# A helical minibinder against a glyoxalase-family protein

The surface covered by the binder joins an aspartate-rich loop, a largely nonpolar stretch of strands and two short helical segments. It belongs to a glyoxalase-bleomycin resistance protein-dioxygenase, and the binder is a 69-residue miniprotein that lays two helices across it. All structures and binding effects described here are computed, not measured.

Target sequence: MIKGIFETHLNVTNLERSHHFYEKIVGLPHAYGQKERGNSFYWIGGAGNAMLGLWEKEPEQVQRQHFAFHVSLEDMKHAVTYLEDKGITTHNFLDDDIGELYVFGWMPAVSVYFTDPDGHSLEFISMLPDEAKPEMGMVPWSTWEKLHGRA

Starting binder: SRERRRRRRLAKIAGRRTIMAIAAVVLAIHDLENSGDDSGENQQTIQELRELLAQLNEILDELIKIIKQ

Backbone model:
Amino acid sequence: MIKGIFETHLNVTNLERSHHFYEKIVGLPHAYGQKERGNSFYWIGGAGNAMLGLWEKEPEQVQRQHFAFHVSLEDMKHAVTYLEDKGITTHNFLDDDIGELYVFGWMPAVSVYFTDPDGHSLEFISMLPDEAKPEMGMVPWSTWEKLHGRA
Amino acid sequence: SRERRRRRRLAKIAGRRTIMAIAAVVLAIHDLENSGDDSGENQQTIQELRELLAQLNEILDELIKIIKQ
Repeated sequence: MIKGIFETHLNVTNLERSHHFYEKIVGLPHAYGQKERGNSFYWIGGAGNAMLGLWEKEPEQVQRQHFAFHVSLEDMKHAVTYLEDKGITTHNFLDDDIGELYVFGWMPAVSVYFTDPDGHSLEFISMLPDEAKPEMGMVPWSTWEKLHGRA
Repeated sequence: SRERRRRRRLAKIAGRRTIMAIAAVVLAIHDLENSGDDSGENQQTIQELRELLAQLNEILDELIKIIKQ
């Protein structure tokens, strides 16, 4: 019955600022918006697939949210460089200084985190092409690649 | 608060070291599983390492709660 999540909404304090961020930095094509009603919508994964909706609100109505964009593994290999070249600070799941991303072995997937202009927590996540190892928990990506003969 | 930020910083330090221990245990299990040694002694060692891995993951889960509060 359910095929997936079609849309989510974010409350933002400045629609023009967030429009620039999601369209130009994150790379989501603009779909529709009503500036006078304070909304703007973007396609995720191509037109007709999924949507992000932004709603301009007073700061008191904006609570920090978290969600993840699914990205290809090829794009994930370049995601930190891509975001940082655009002035976005990235971090791994622990927000530490190890200098690499972590794999959640039970999915398995690798993730990178960053923040939008209002402090919403964003994530790029990519599935790895391997059998899940739930007992492994979380390991550095280099460890996961070594286990699979790719490092 | 200042105390909460201090606890988060300490938890991050401990969390990184815990995950390095997890990585070491995971690699050790992998090496033993691929050694060609099918003995009962090797299987017991692997089982003990899996139990240690479970304990390390429980510790990491507690540290993550502090890091993410």

Every mutation is made in the binder, and each mutant is compared with its parent, the best design so far.

## The second helix and its neighbors

The first mutant changes arginine 4 to glutamine and leucine 53 to arginine. Arg4 has no stable contact with the target, and Leu53 only grazes target Glu135 and Met136. The net result is improved predicted binding, and this mutant becomes the parent. Gln4 also makes no lasting contact, but Arg53 lies against target Glu135 and hydrogen-bonds to its backbone. That bond is a plausible source of the gain, although the two mutations are not tested apart.

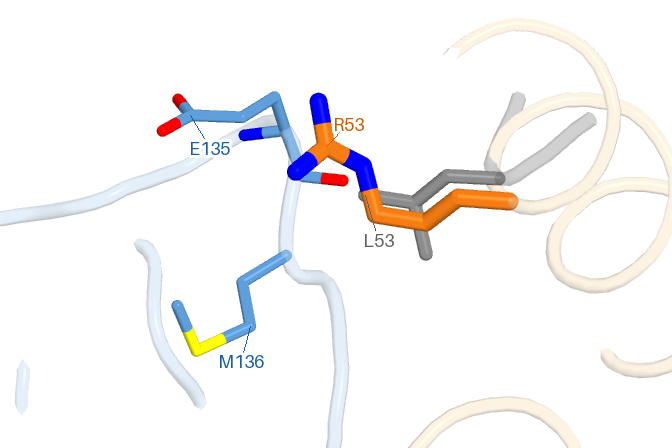
Leucine 53 to arginine beside target Glu135 and Met136, with the old side chain in gray, the new one in orange and target residues in blue. In every panel, a dashed line is a polar contact in that particular model; the discussion ignores those that don't recur across predictions.

Next comes lysine 68 to valine. Near the end of the second helix, Lys68 rests on target Phe93 and donates a hydrogen bond to its backbone. Against the parent, the mutant is predicted to lose. Valine still touches Phe93, but its side chain has no donor, and the missing bond probably accounts for the cost.

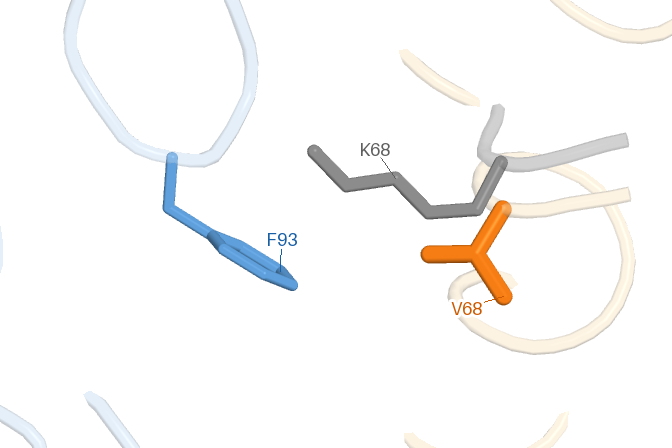
Lysine 68 to valine beside target Phe93.

Isoleucine 22 to valine is paired with asparagine 57 to glycine. In the parent, Ile22 brushes target Met136, Met138 and Val139, while Asn57 brushes target residues 135 to 138. Predicted binding is, in short, far worse. Val22 keeps the same light contacts, and Gly57 has no steady ones. Glycine may also loosen the second helix, but either mutation could contribute.

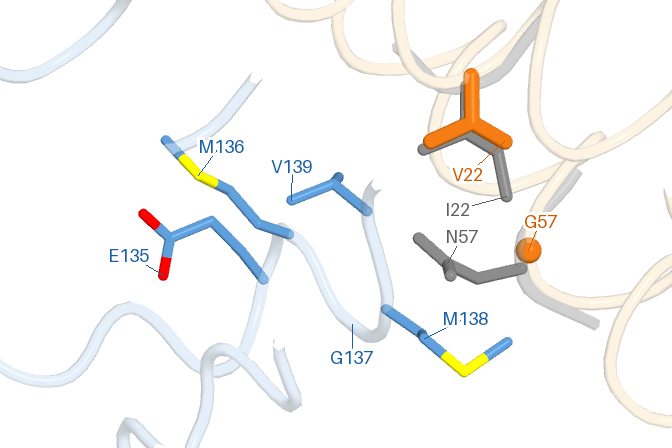
Isoleucine 22 to valine and asparagine 57 to glycine along target Glu135 to Val139.

Three mutations follow in the first helix: glycine 15 to isoleucine, isoleucine 19 to tyrosine and valine 26 to tyrosine. Gly15 grazes target Leu94, Ile19 sits on target Tyr102, Met138, Val139 and Pro140, and Val26 meets target Met136 and Leu147. The computed effect on binding is strongly unfavorable. No reliable binding arrangement emerges, perhaps because the three larger side chains crowd a close-fitting face.

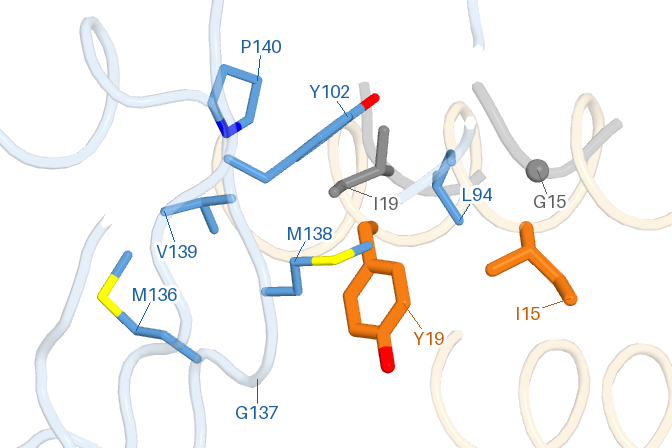
Isoleucine 19 to tyrosine and glycine 15 to isoleucine near target Leu94, Tyr102 and Met136 to Pro140.

Lysine 68 to methionine again replaces the residue that bonds to the backbone of target Phe93. The result is much poorer predicted binding. Methionine resembles lysine in shape and keeps the packing against Phe93, but not the hydrogen bond, which suggests that the amino group matters. The contacts do not explain why it fares worse than valine.

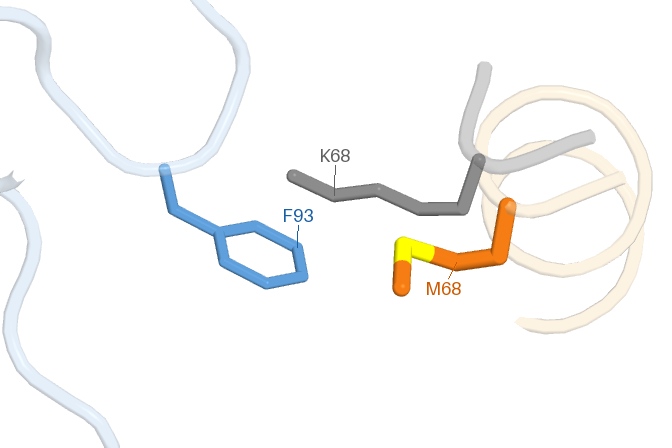
Lysine 68 to methionine beside target Phe93.

Leucine 60 to lysine alters a second-helix residue that just reaches target Met138. This mutant is predicted to fall far behind its parent. Lys60 only skims target Gly137 and Met138, so its charge may be left in nonpolar surroundings without a partner.

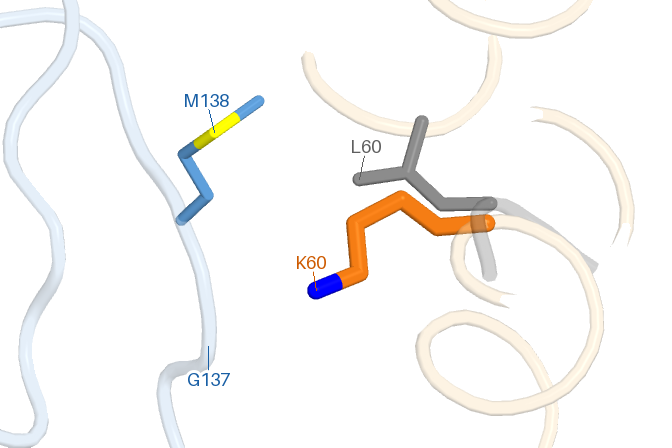
Lysine replaces leucine 60 near target Gly137 and Met138.

Lysine 68 to arginine keeps a positive charge at the position that packs and bonds at target Phe93. In a word, the prediction is worse. Arginine retains the packing but misses the backbone bond, and the bond from binder Arg53 to target Glu135 also disappears. Charge alone apparently cannot stand in for the geometry of lysine.

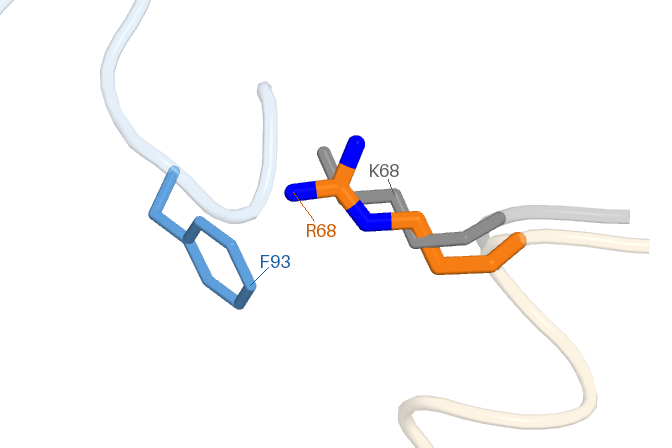
Lysine 68 to arginine beside target Phe93.

## The first helix along the acidic loop and strands

Arginine 16 to asparagine replaces a residue that forms a salt bridge with target Asp97 and leans on target Ile98. The computed effect on binding is essentially nil, and the parent is kept. Asn16 instead hydrogen-bonds to target Asp96. Either this compensates, or the salt bridge is worth little, as is common where water competes for the charges.

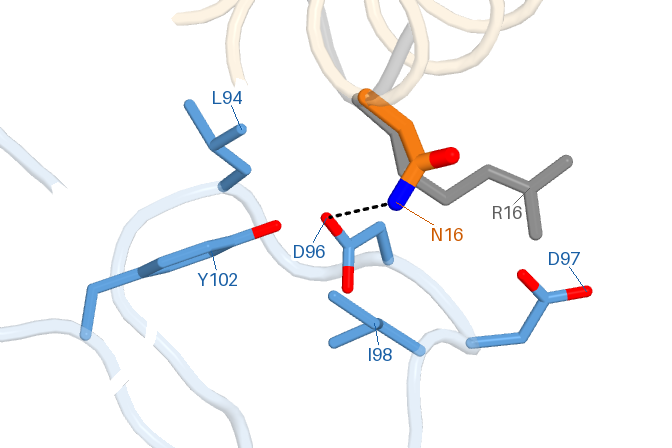
Arginine 16 to asparagine near target Asp96, Asp97 and Ile98.

The next mutant combines arginine 16 to alanine, isoleucine 67 to alanine and lysine 68 to arginine. The old residues bridge to target Asp97, graze target Leu94 and bond to target Phe93, respectively. Overall, predicted binding is about unchanged, and the parent stays. Ala16 rests on target Asp96, Ala67 loses touch, and Arg68 only packs against Phe93. Because Arg68 alone is unfavorable, the alanines may offset its cost.

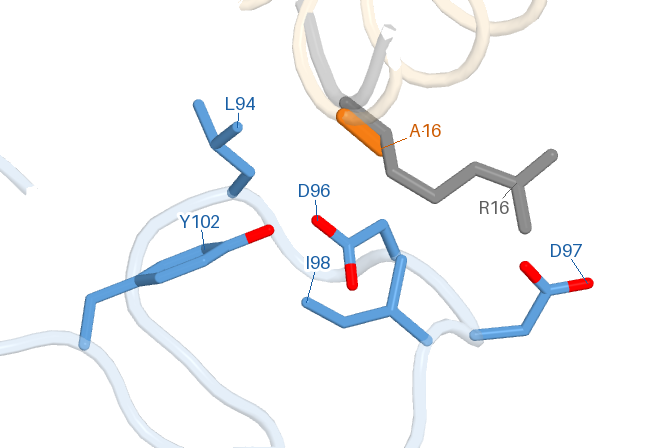
Arginine 16 to alanine near target Leu94, Asp96, Asp97 and Ile98.

Isoleucine 19 to tyrosine is now made alone, at the position seated on target Tyr102, Met138, Val139 and Pro140. Against the parent, it is predicted to lose heavily. Again the binder finds no dependable placement. The aromatic ring is probably too large here, and this mutation could by itself explain the earlier triple mutant containing it.

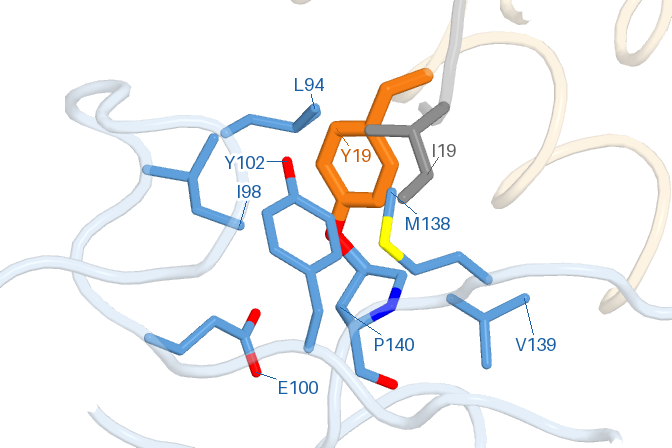
Isoleucine 19 to tyrosine among target Leu94, Tyr102, Met138, Val139 and Pro140.

Isoleucine 19 to valine removes one carbon from the side chain touching those same four target residues. The prediction, put simply, is better, and the mutant becomes the parent. Val19 packs against only target Tyr102 and Pro140. Together with the tyrosine result, this suggests a tight site where a smaller side chain lets the helix settle more comfortably.

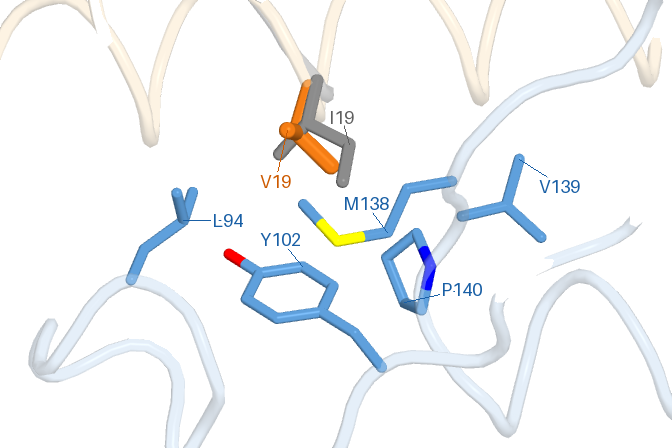
Isoleucine 19 to valine near target Tyr102, Met138, Val139 and Pro140.

Leucine 10 to glycine changes a first-helix residue with no lasting target contact. Its computed effect on binding is favorable, and it is carried forward. Gly10 makes no steady contact either, although binder Val19 now reaches target Met138. A small shift of the helix is possible, but the contacts offer no direct explanation.

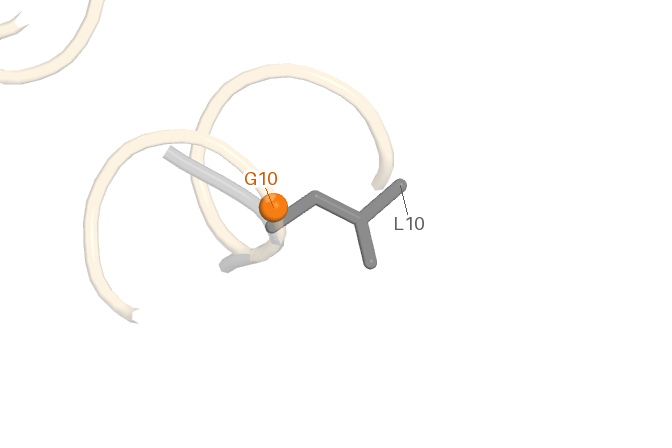
Leucine 10 to glycine, with no target residue close enough to be drawn.

Lysine 12 to isoleucine, isoleucine 22 to lysine and leucine 32 to lysine are made together. Lys12 forms a salt bridge with target Asp95, Ile22 brushes target Met136, Met138 and Val139, and Leu32 has no steady contact. The upshot is improved predicted binding, and all three enter the parent. Ile12 packs against target Asp95 and Asp96, while binder Arg8 takes over the salt bridge. Lys22 hydrogen-bonds to the backbone of target Met136 and Met138, and Lys32 stays clear of the target. Backbone carbonyls suit a lysine amino group, but no single mutation can be credited.

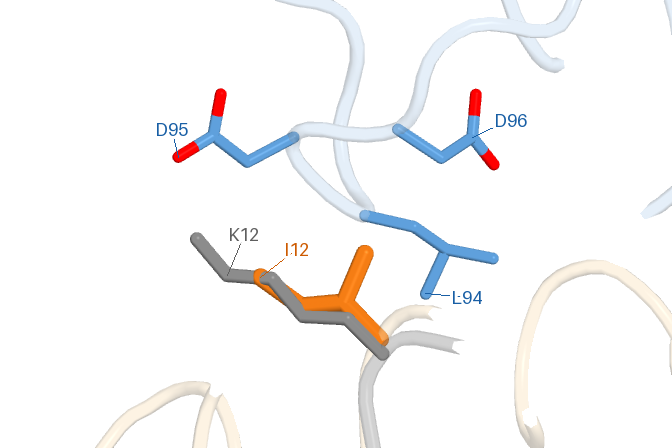
Lysine 12 to isoleucine near target Leu94, Asp95 and Asp96.

## Across both helices

The next mutant carries lysine 22 to threonine, arginine 53 to lysine and isoleucine 64 to tyrosine. Lys22 bonds to the target backbone at Met136 and Met138, Arg53 does so at Glu135, and Ile64 covers target Phe93 and Leu94. The mutant is predicted to trail its parent by a wide margin. No credible complex is obtained. Shortened donors, added bulk at position 64, or both may be responsible.

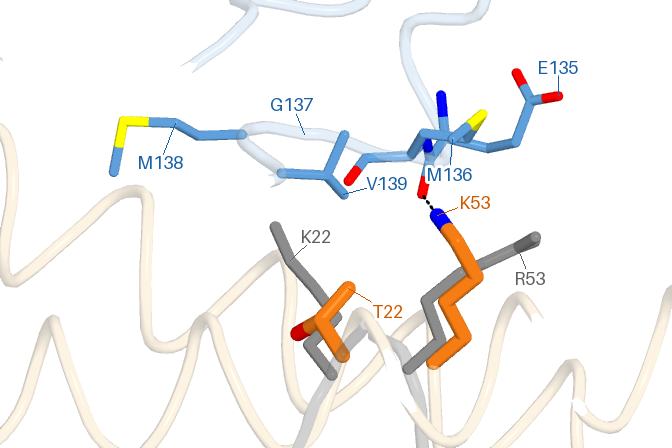
Arginine 53 to lysine and lysine 22 to threonine along target Glu135 to Val139.

Arginine 16 to glycine removes the side chain that bridges to target Asp97 and rests on target Asp96 and Ile98. The prediction is best summed up as neutral, and the parent is retained. Gly16 barely reaches the target, while binder Met20 picks up the contact with Ile98. As with asparagine, the salt bridge appears dispensable.

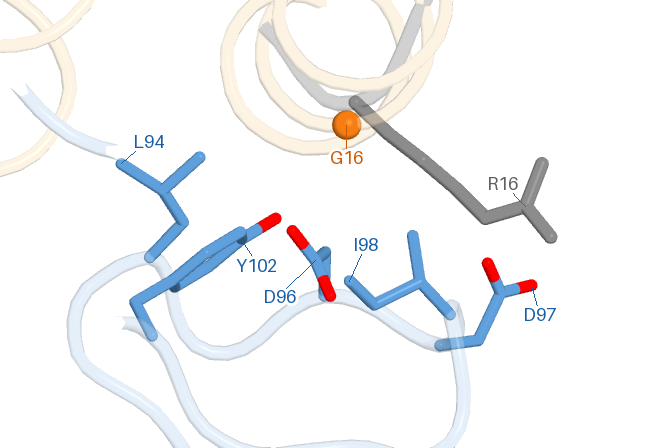
Arginine 16 to glycine near target Leu94, Asp96, Asp97, Ile98 and Tyr102.

Isoleucine 12 to alanine is combined with arginine 16 to lysine and alanine 23 to glycine. Ile12 and Arg16 line the target's acidic loop, and Ala23 sits on target Pro140 and Thr143. The computed effect on binding is unfavorable. Lys16 preserves the contacts of arginine, but Ala12 loses touch, Gly23 only grazes Thr143, and binder Arg8 lets go of target Asp95. The two truncations are therefore the likelier causes.

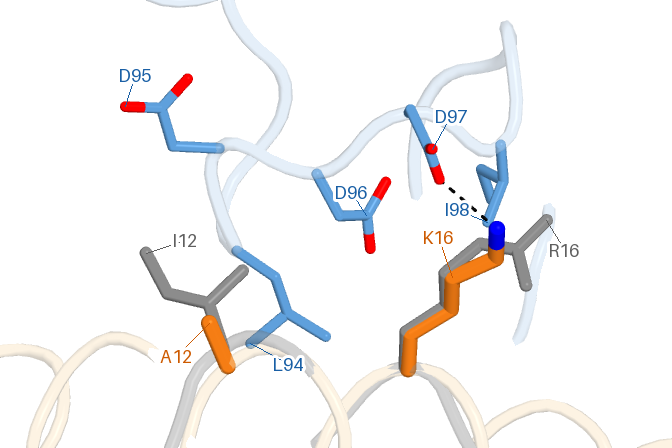
Arginine 16 to lysine and isoleucine 12 to alanine along target Leu94 to Ile98.

Another mutant changes arginine 16 to leucine, alanine 23 to glutamine and leucine 27 to isoleucine. Arg16 meets the acidic loop, Ala23 meets target Pro140 and Thr143, and Leu27 lies on target Thr143, Lys146 and Leu147. The outcome is much poorer predicted binding. No trustworthy arrangement is found. Glutamine may overfill the space of Ala23, though the mutations cannot be separated.

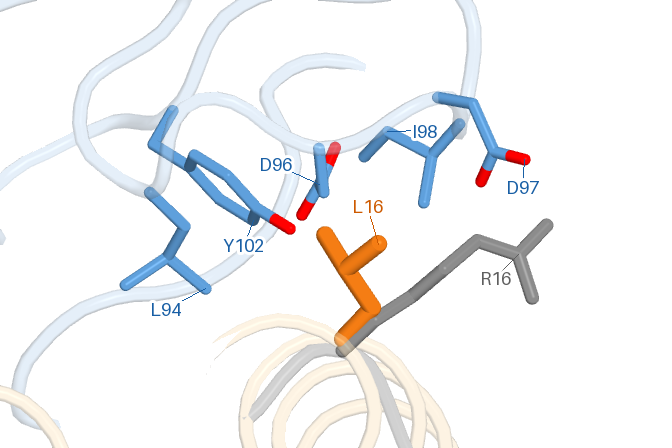
Arginine 16 to leucine near target Asp96, Asp97 and Ile98, with the mutant laid onto the earlier design's pose.

Leucine 60 to valine shortens a side chain that, in this parent, packs against target Leu94. The two designs are predicted to roughly tie, so leucine stays. Val60 only grazes target Met138. Given the lysine result, nonpolar character seems to matter more here than exact size.

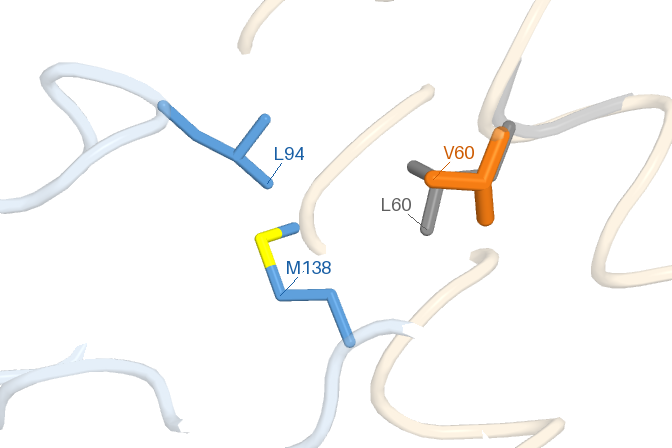
Leucine 60 to valine near target Leu94 and Met138.

Leucine 27 to arginine is joined by isoleucine 67 to methionine and lysine 68 to threonine. Leu27 covers target Thr143, Lys146 and Leu147, Ile67 grazes target Leu94, and Lys68 bonds to target Phe93. Predicted binding is, in short, far worse. Met67 gains packing on Leu94, but Thr68 loses contact, and Arg27 touches only Lys146, a like charge. Both losses probably contribute.

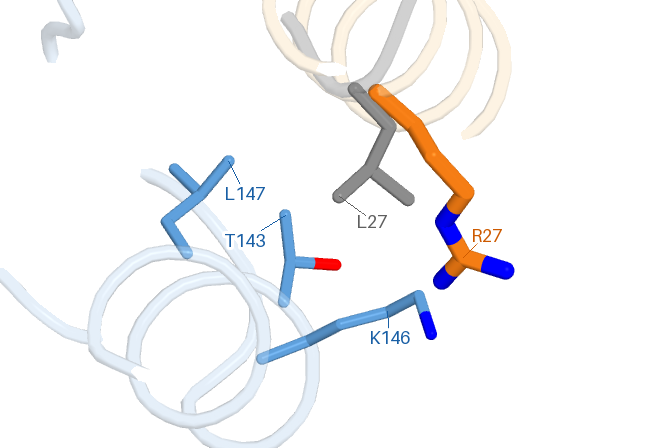
Leucine 27 to arginine beside target Thr143, Lys146 and Leu147.

## What the target asks of a binder

The best design carries arginine 4 to glutamine, leucine 10 to glycine, lysine 12 to isoleucine, isoleucine 19 to valine, isoleucine 22 to lysine, leucine 32 to lysine and leucine 53 to arginine. It is predicted to bind far better than the starting design, with a confidently modelled interface.

Final binder: SREQRRRRRGAIIAGRRTVMAKAAVVLAIHDKENSGDDSGENQQTIQELRELRAQLNEILDELIKIIKQ

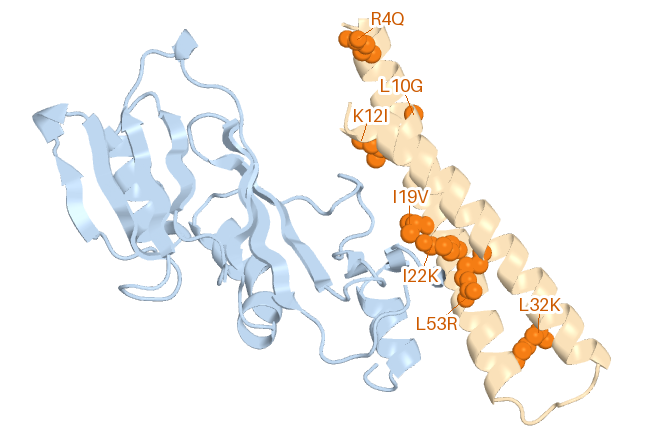
The final complex, with the target in pale blue, the binder in pale orange and side chains that differ from the start as orange spheres.

The predictions favor a compact nonpolar center. Binder position 19 does best with valine against target Leu94, Tyr102 and Met138. Binder Ala23, Val26 and Leu27 continue this face toward target Leu147, and Leu60 and Ile64 cover the Phe93 and Leu94 end of the target loop, although of these only position 60 is tested alone.

Around this center, the predictions favor long donors that reach the target backbone. The clearest case is binder Lys68 at target Phe93. Binder Lys22 and Arg53, each introduced alongside other mutations, join Asn57 in bonding along target residues 135 to 138. At the acidic loop, binder Arg8 and Ile12 engage target Asp95, while position 16 tolerates asparagine or glycine.

The changes to avoid, on these predictions, are an aromatic ring at binder position 19, a positive charge at 60 and the replacement of Lys68. Combined mutants also urge caution with added bulk at 15, 23, 26 or 64 and with glycine at 23 or 57.